# Changes to a nanobody designed against the ribonuclease 3 DRBM domain

The target is the DRBM domain of ribonuclease 3 from Dehalococcoides mccartyi.

Target sequence: DYKSRLQELIQAQLQLTPRYRITNFSGPEHNRLFIAEVYAEDRVFAEGSGRSKKEAETNAAKVALQQFEN

Starting nanobody, numbered sequentially along the chain: QVQLQESGGGLVQAGGSLRLSCAASGSLSSDIDLDWDRQAPGKQRELVATISGDGSPLYADSVKGRFTISRDNAKNTVYLQMNSLKPEDTAVYYCNAERENDSGNDDYYWGQGTQVTVSS

Here is the predicted structure of the unmutated complex.
Amino acid sequence: DYKSRLQELIQAQLQLTPRYRITNFSGPEHNRLFIAEVYAEDRVFAEGSGRSKKEAETNAAKVALQQFEN
Amino acid sequence: QVQLQESGGGLVQAGGSLRLSCAASGSLSSDIDLDWDRQAPGKQRELVATISGDGSPLYADSVKGRFTISRDNAKNTVYLQMNSLKPEDTAVYYCNAERENDSGNDDYYWGQGTQVTVSS
Repeated sequence: DYKSRLQELIQAQLQLTPRYRITNFSGPEHNRLFIAEVYAEDRVFAEGSGRSKKEAETNAAKVALQQFEN
Repeated sequence: QVQLQESGGGLVQAGGSLRLSCAASGSLSSDIDLDWDRQAPGKQRELVATISGDGSPLYADSVKGRFTISRDNAKNTVYLQMNSLKPEDTAVYYCNAERENDSGNDDYYWGQGTQVTVSS
């Protein structure tokens, strides 16, 4: 679970709690694309996209984890 | 499980305002994203506004500056304040939510819709 793993890592390393927001959407109902950011305070860790808001958030967490894991 | 019921639609003159409400049965948490969609006759359903679990709103270009989405978790209610209404805003407005179920998949919840009619 990428979101849970990211939360543990960010809390341990930075003493912050990651939050998610949708920053863009496009496309018709049956083929919609969402863009999500994962961030804490004013710091954006990563962006992700998906066909649903939840998918976009999960992909943002996945990208952020890759950045922290080297 | 989440059930959604829209209210607040009606007939209004151009330039007027309406406030739509979406009452949810169950808890609205930061893990649930809520949307307002609309569908005008002969057109595809379009996303109008979404509010993320952190309270951040996002709007379609056609309604920016005129519509405001908000949520009140204590009342399990999401609102769409619609100002400076235009005849092209005439549509059935739907509230919907997305939530991860116990199997790790997504469940979608839709209301029945509320009609908004803007006359010139």

Every structure and binding outcome described here is computed, not measured.

## S56L

Predicted affinity falls with S56L relative to the starting design, which remains the template, the best design so far. In CDR2, S56 rests against target R21. The leucine variant cannot be placed reliably on the target, so its contacts offer no explanation.

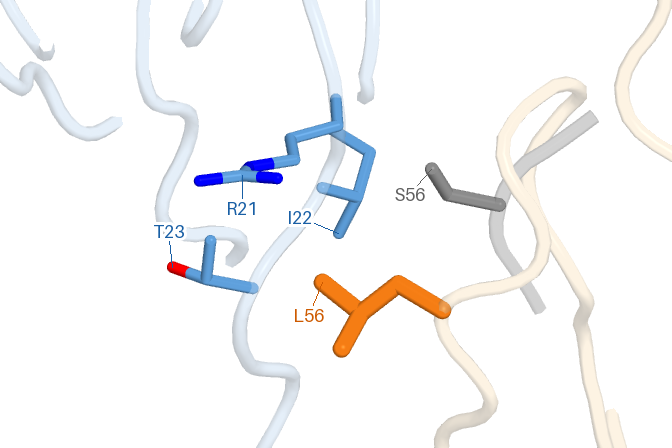
S56L, with the old side chain in gray, the new one in orange, and target R21, I22 and T23 in blue. Throughout, dashed lines are the polar contacts of just the one model drawn; the text counts only contacts that most of the models share.

## D54S

The D54S variant is expected to be a weaker binder than the template. D54, in CDR2, hydrogen bonds to target Y39. Serine is shorter and uncharged and may fail to keep this bond, although the variant's binding geometry is uncertain.

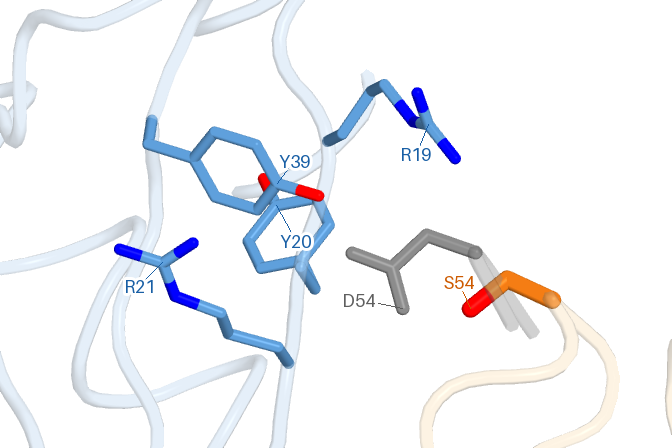
D54S beside target R19, Y20, R21 and Y39.

## T50Y + D54N

With T50Y + D54N, predicted affinity falls sharply. A bulky ring replaces CDR2 residue T50, which only grazes target K53, while the binder's partner for target Y39 loses its charge. No dependable complex emerges, and the loss cannot be assigned to either change.

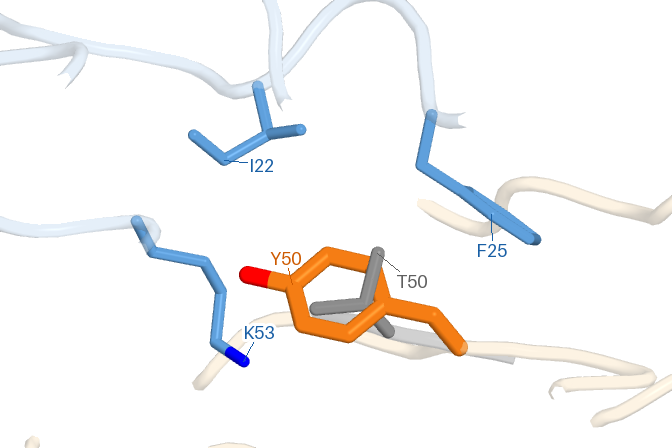
T50Y with target I22, F25 and K53.

## T50S

Predicted affinity is lower for T50S. The change removes just one methyl group from a residue in marginal contact with target K53. That contact does not explain the loss, and the variant's position on the target is unresolved.

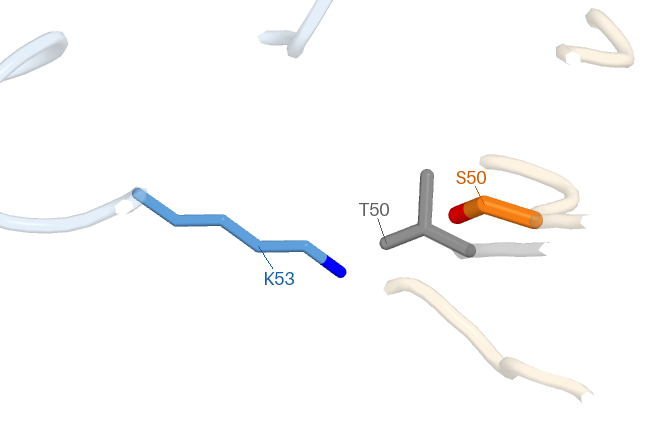
T50S near target K53.

## D54E

D54E lowers predicted affinity. Glutamate keeps the negative charge but extends it by one methylene group. The modelled complex is unreliable, but the result suggests that charge alone is insufficient and that aspartate's reach suits the bond to target Y39.

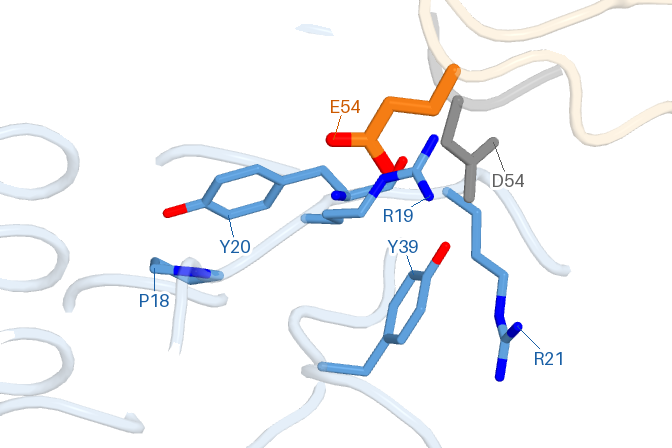
The D54E variant overlaid on the template's pose, with target P18, R19, Y20, R21 and Y39.

## D54L

D54L is expected to give a much weaker binder. Its placement is uncertain, but a leucine side chain can neither hydrogen bond to target Y39 nor complement the nearby target arginines. Together with the serine and glutamate variants, this suggests a preference for a short, acidic residue.

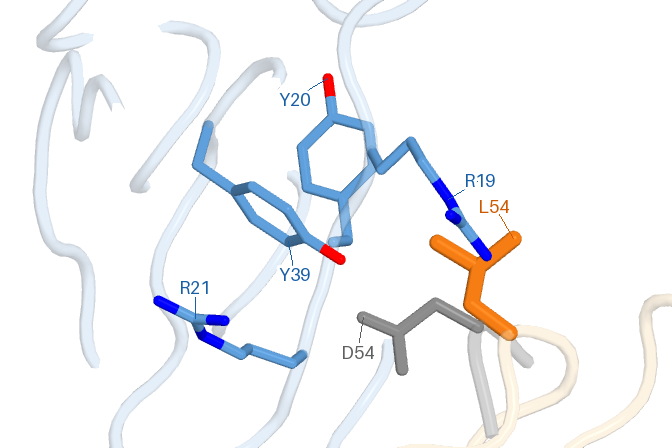
The D54L variant overlaid on the template's pose, with target R19, Y20, R21 and Y39.

## D106Y

Predicted affinity falls with the CDR3 change D106Y. The aspartate hydrogen bonds to target S52 and lies against target K54. Tyrosine stays against K54 but exchanges the S52 bond for bonds to the K54 backbone and target T58. These may not make up for removing a negative charge beside a lysine.

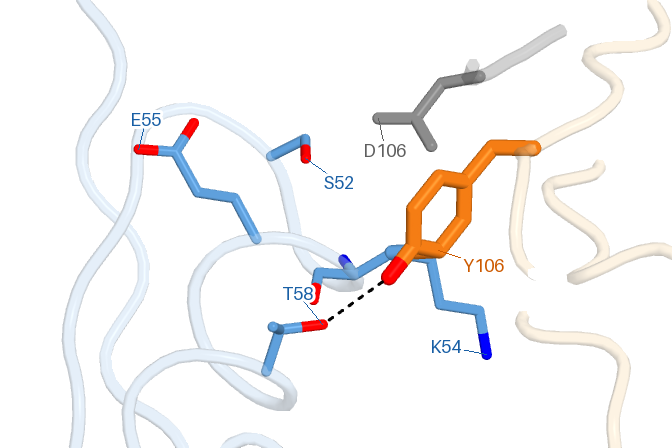
D106Y among target S52, K54, E55 and T58.

## S52E

The S52E variant has lower predicted affinity. Binder S52, in CDR2, sits against target R21 and hydrogen bonds to the backbone of target I22. Glutamate is longer and cannot donate a side-chain hydrogen bond, so it may fit poorly this close to the strand; there is no trustworthy complex to confirm this.

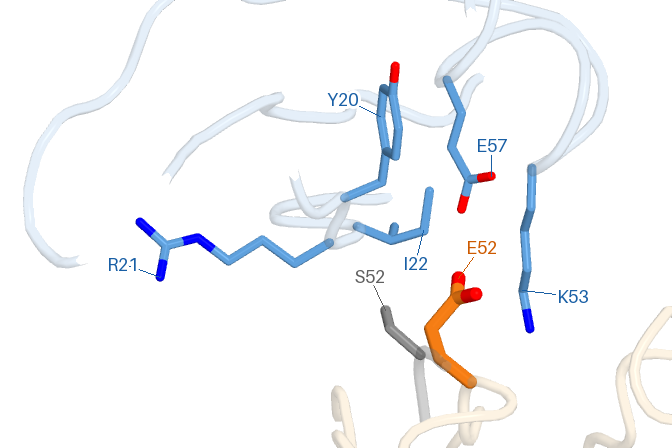
S52E with target Y20, R21, I22, K53 and E57.

## S52L

Predicted affinity is far lower with S52L, and the starting design remains the template. Leucine adds bulk and removes the hydroxyl that bonds to the target I22 backbone. Its own contacts cannot be established, but a compact polar residue seems better suited here.

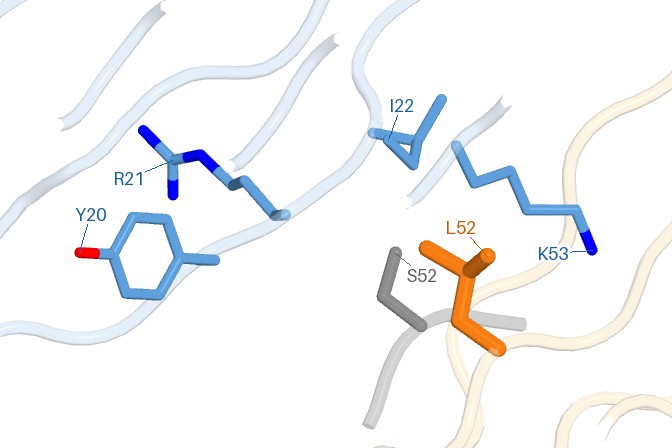
S52L with target Y20, R21, I22 and K53.

## D33Y

Predicted affinity rises with D33Y, and this variant becomes the template. In CDR1, D33 contacts target K53 but lies close to the like charge of target E57. Tyrosine hydrogen bonds to E57 and packs against target R21, I22, K53 and E57, plausibly relieving repulsion while covering more surface.

Elsewhere, binder D54 gains packing and a salt bridge with target R21. The framework loses the D37 salt bridge and L47 contact with target R32, along with the R45 contact with target E29.

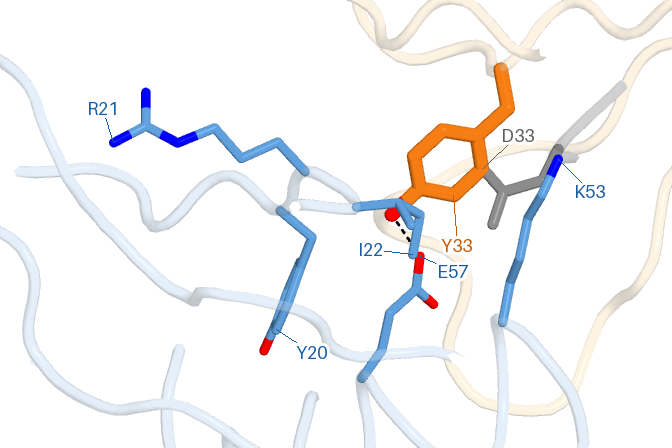
D33Y among target Y20, R21, I22, K53 and E57.

## L58E

The L58E variant is expected to be a stronger binder and is carried forward. At this CDR2 position, leucine and glutamate both lie along target I22, T23, N24 and F25, and binder D54 now also packs against target Y39. Glutamate may suit this partly polar stretch of strand, but its contacts give no clear reason for the gain.

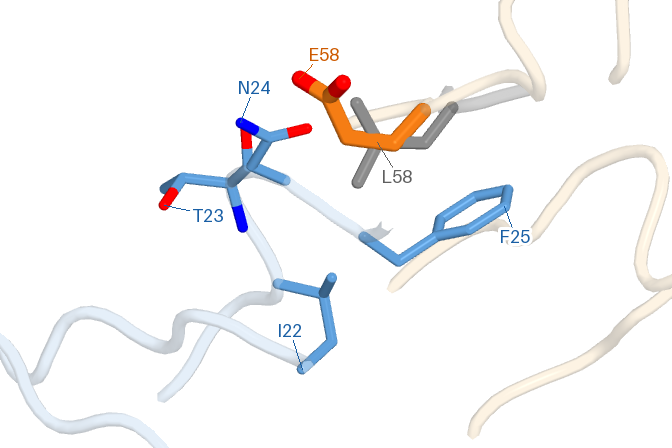
L58E along target I22, T23, N24 and F25.

## S56F

Predicted affinity is essentially unchanged by S56F, so the template keeps serine. S56 now only brushes target R21, whereas phenylalanine packs against both R21 and Y39. Target R19 gains a hydrogen bond from binder S30 and a contact with binder D54. However, binder S52 loses its bond to the target I22 backbone and D54 loses its salt bridge to R21, so gains and losses may cancel.

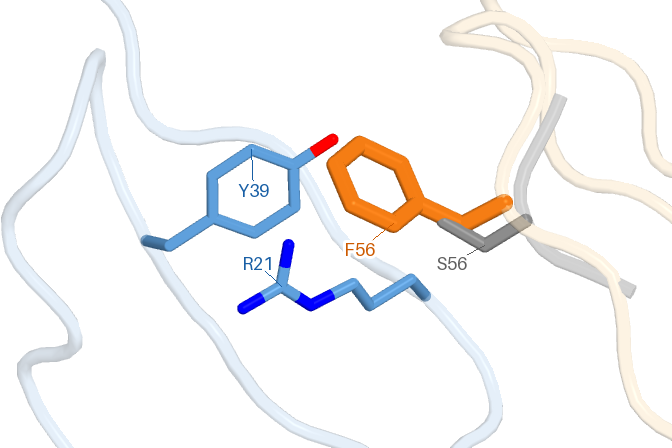
S56F beside target R21 and Y39.

## Y59H

Y59H leaves predicted affinity about level and is not retained. Either ring at this CDR2 position makes only glancing contact with target F25, consistent with a peripheral role. Binder D54 stops packing against target Y39, with little apparent effect.

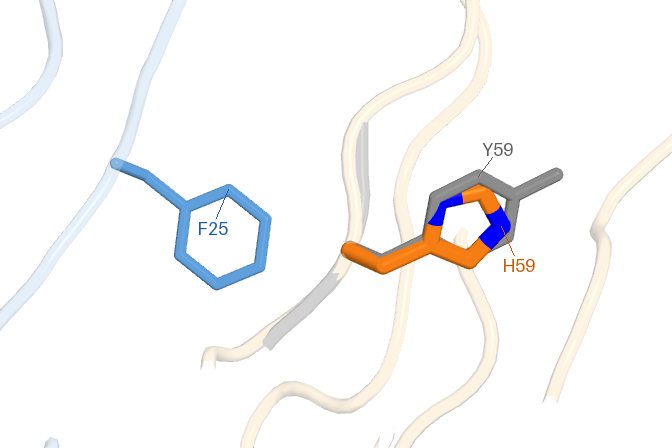
Y59H near target F25.

## Y33P

With Y33P, predicted affinity falls, and the template keeps tyrosine. Y33 packs against target I22, K53 and E57 and hydrogen bonds to E57, while proline scarcely reaches K53. In CDR3, the salt bridges from E98 to target K53 and from E100 to target K3 disappear, although D106 gains one with target K54. The ring and its hydroxyl therefore seem to contribute something that a merely uncharged residue does not.

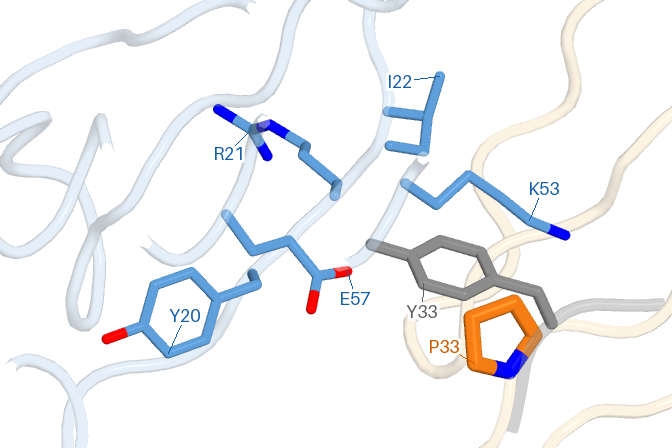
Y33P among target Y20, R21, I22, K53 and E57.

## S52N + S56F

Predicted affinity is higher with S52N + S56F, and both changes enter the template. Binder N52 stays against target R21 and replaces serine's bond to the I22 backbone with bonds to the target Y20 backbone and Y39. F56 covers R21 and Y39, where serine only skimmed R21. Binder D54 shifts its salt bridge from target R21 to R19 and no longer packs against Y39.

S56F alone makes little difference to the same template, so the gain appears to need N52, either by itself or together with F56. Unlike glutamate or leucine, asparagine offers a short side chain that both donates and accepts hydrogen bonds.

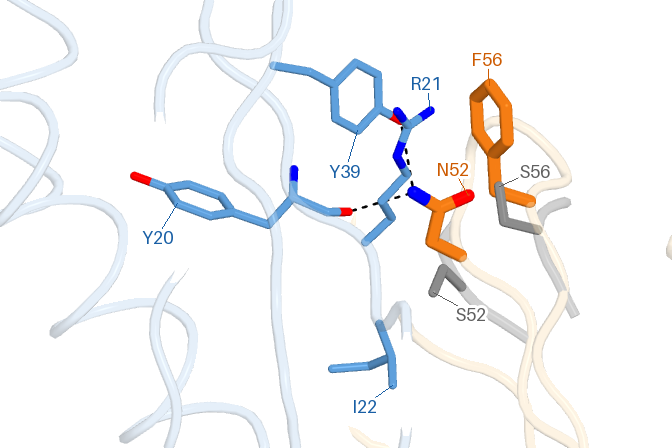
S52N + S56F with target Y20, R21, I22 and Y39.

## G55L

The G55L variant is expected to be a far weaker binder and is set aside. Neither residue makes lasting contact with the target, yet binder F56 loses its packing against target Y39, and binder E58 against target I22. Glycine may permit a CDR2 backbone shape that leucine disfavors, so that replacing it displaces its neighbors.

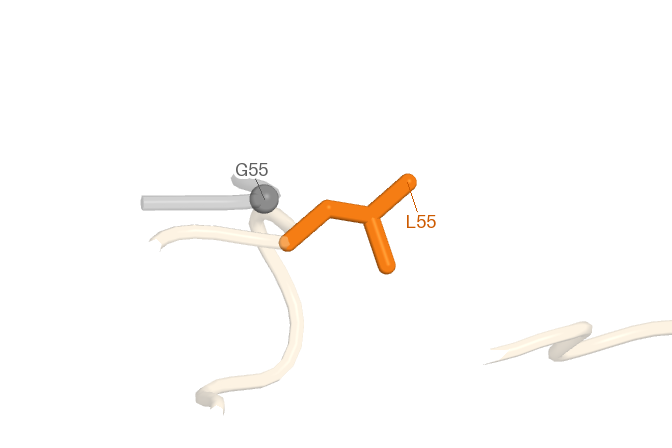
G55L, with no target residue near enough to be drawn.

## Y33D

Predicted affinity falls with the reversion Y33D, so tyrosine stays. Aspartate forms a salt bridge with target K53 but gives up the ring's packing and hydrogen bond, and again places a negative charge near target E57. Binder T50 also loses contact with target F25. The salt bridge seems too little to offset these costs.

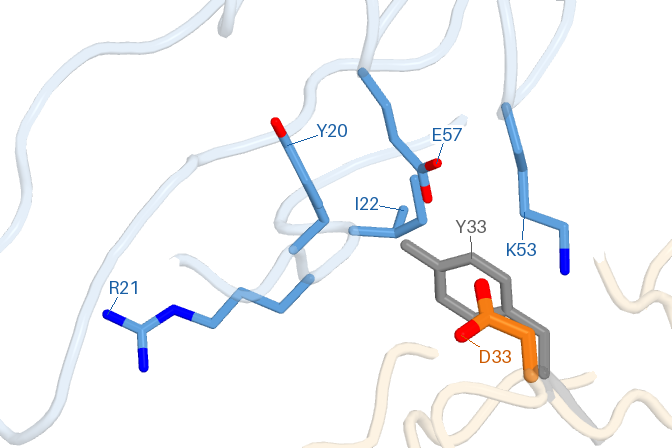
Y33D among target Y20, R21, I22, K53 and E57.

## D33Y + S52N + S56F + L58E

The best design carries D33Y + S52N + S56F + L58E. Its predicted affinity is far higher than that of the starting nanobody, and its interface is modelled with confidence.

Final sequence: QVQLQESGGGLVQAGGSLRLSCAASGSLSSDIYLDWDRQAPGKQRELVATINGDGFPEYADSVKGRFTISRDNAKNTVYLQMNSLKPEDTAVYYCNAERENDSGNDDYYWGQGTQVTVSS

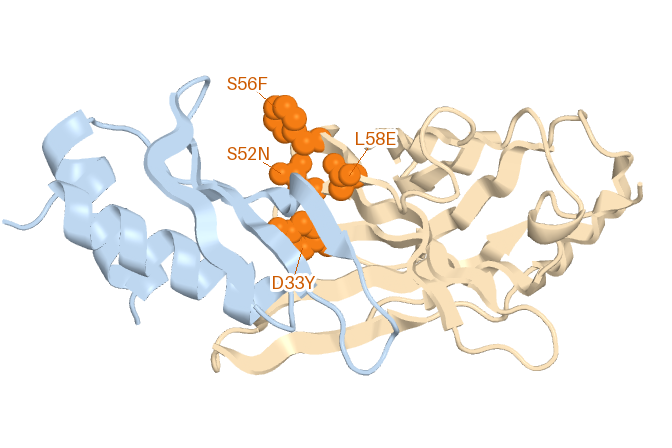
The whole final complex, with the target in pale blue, the binder in pale orange, and side chains that differ from the start as orange spheres.

## What the predictions favor

The predictions favor a binder that spans the target's strands and the helix carrying K53 and E57. At binder position 33 they prefer tyrosine, which reaches both surfaces and bonds to E57. Acidic binder residues meet the target's lysines: D35 and E98 pair with K53, E100 pairs with K3, and D106 lies against K54.

Around target R19, R21 and Y39, the favored CDR2 has a compact hydrogen-bonding residue at 52, aspartate at 54 and glycine at 55, with phenylalanine at 56 accompanying N52. Further along the strand, glutamate is preferred to leucine at 58, while binder T50 and framework L47 and A60 surround target F25.

The changes to avoid, by these predictions, are aspartate or proline at 33, serine at 50, glutamate or leucine at 52, leucine at 55 or 56, and tyrosine at 106. Every replacement tried for D54 is also disfavored, even one that keeps its charge.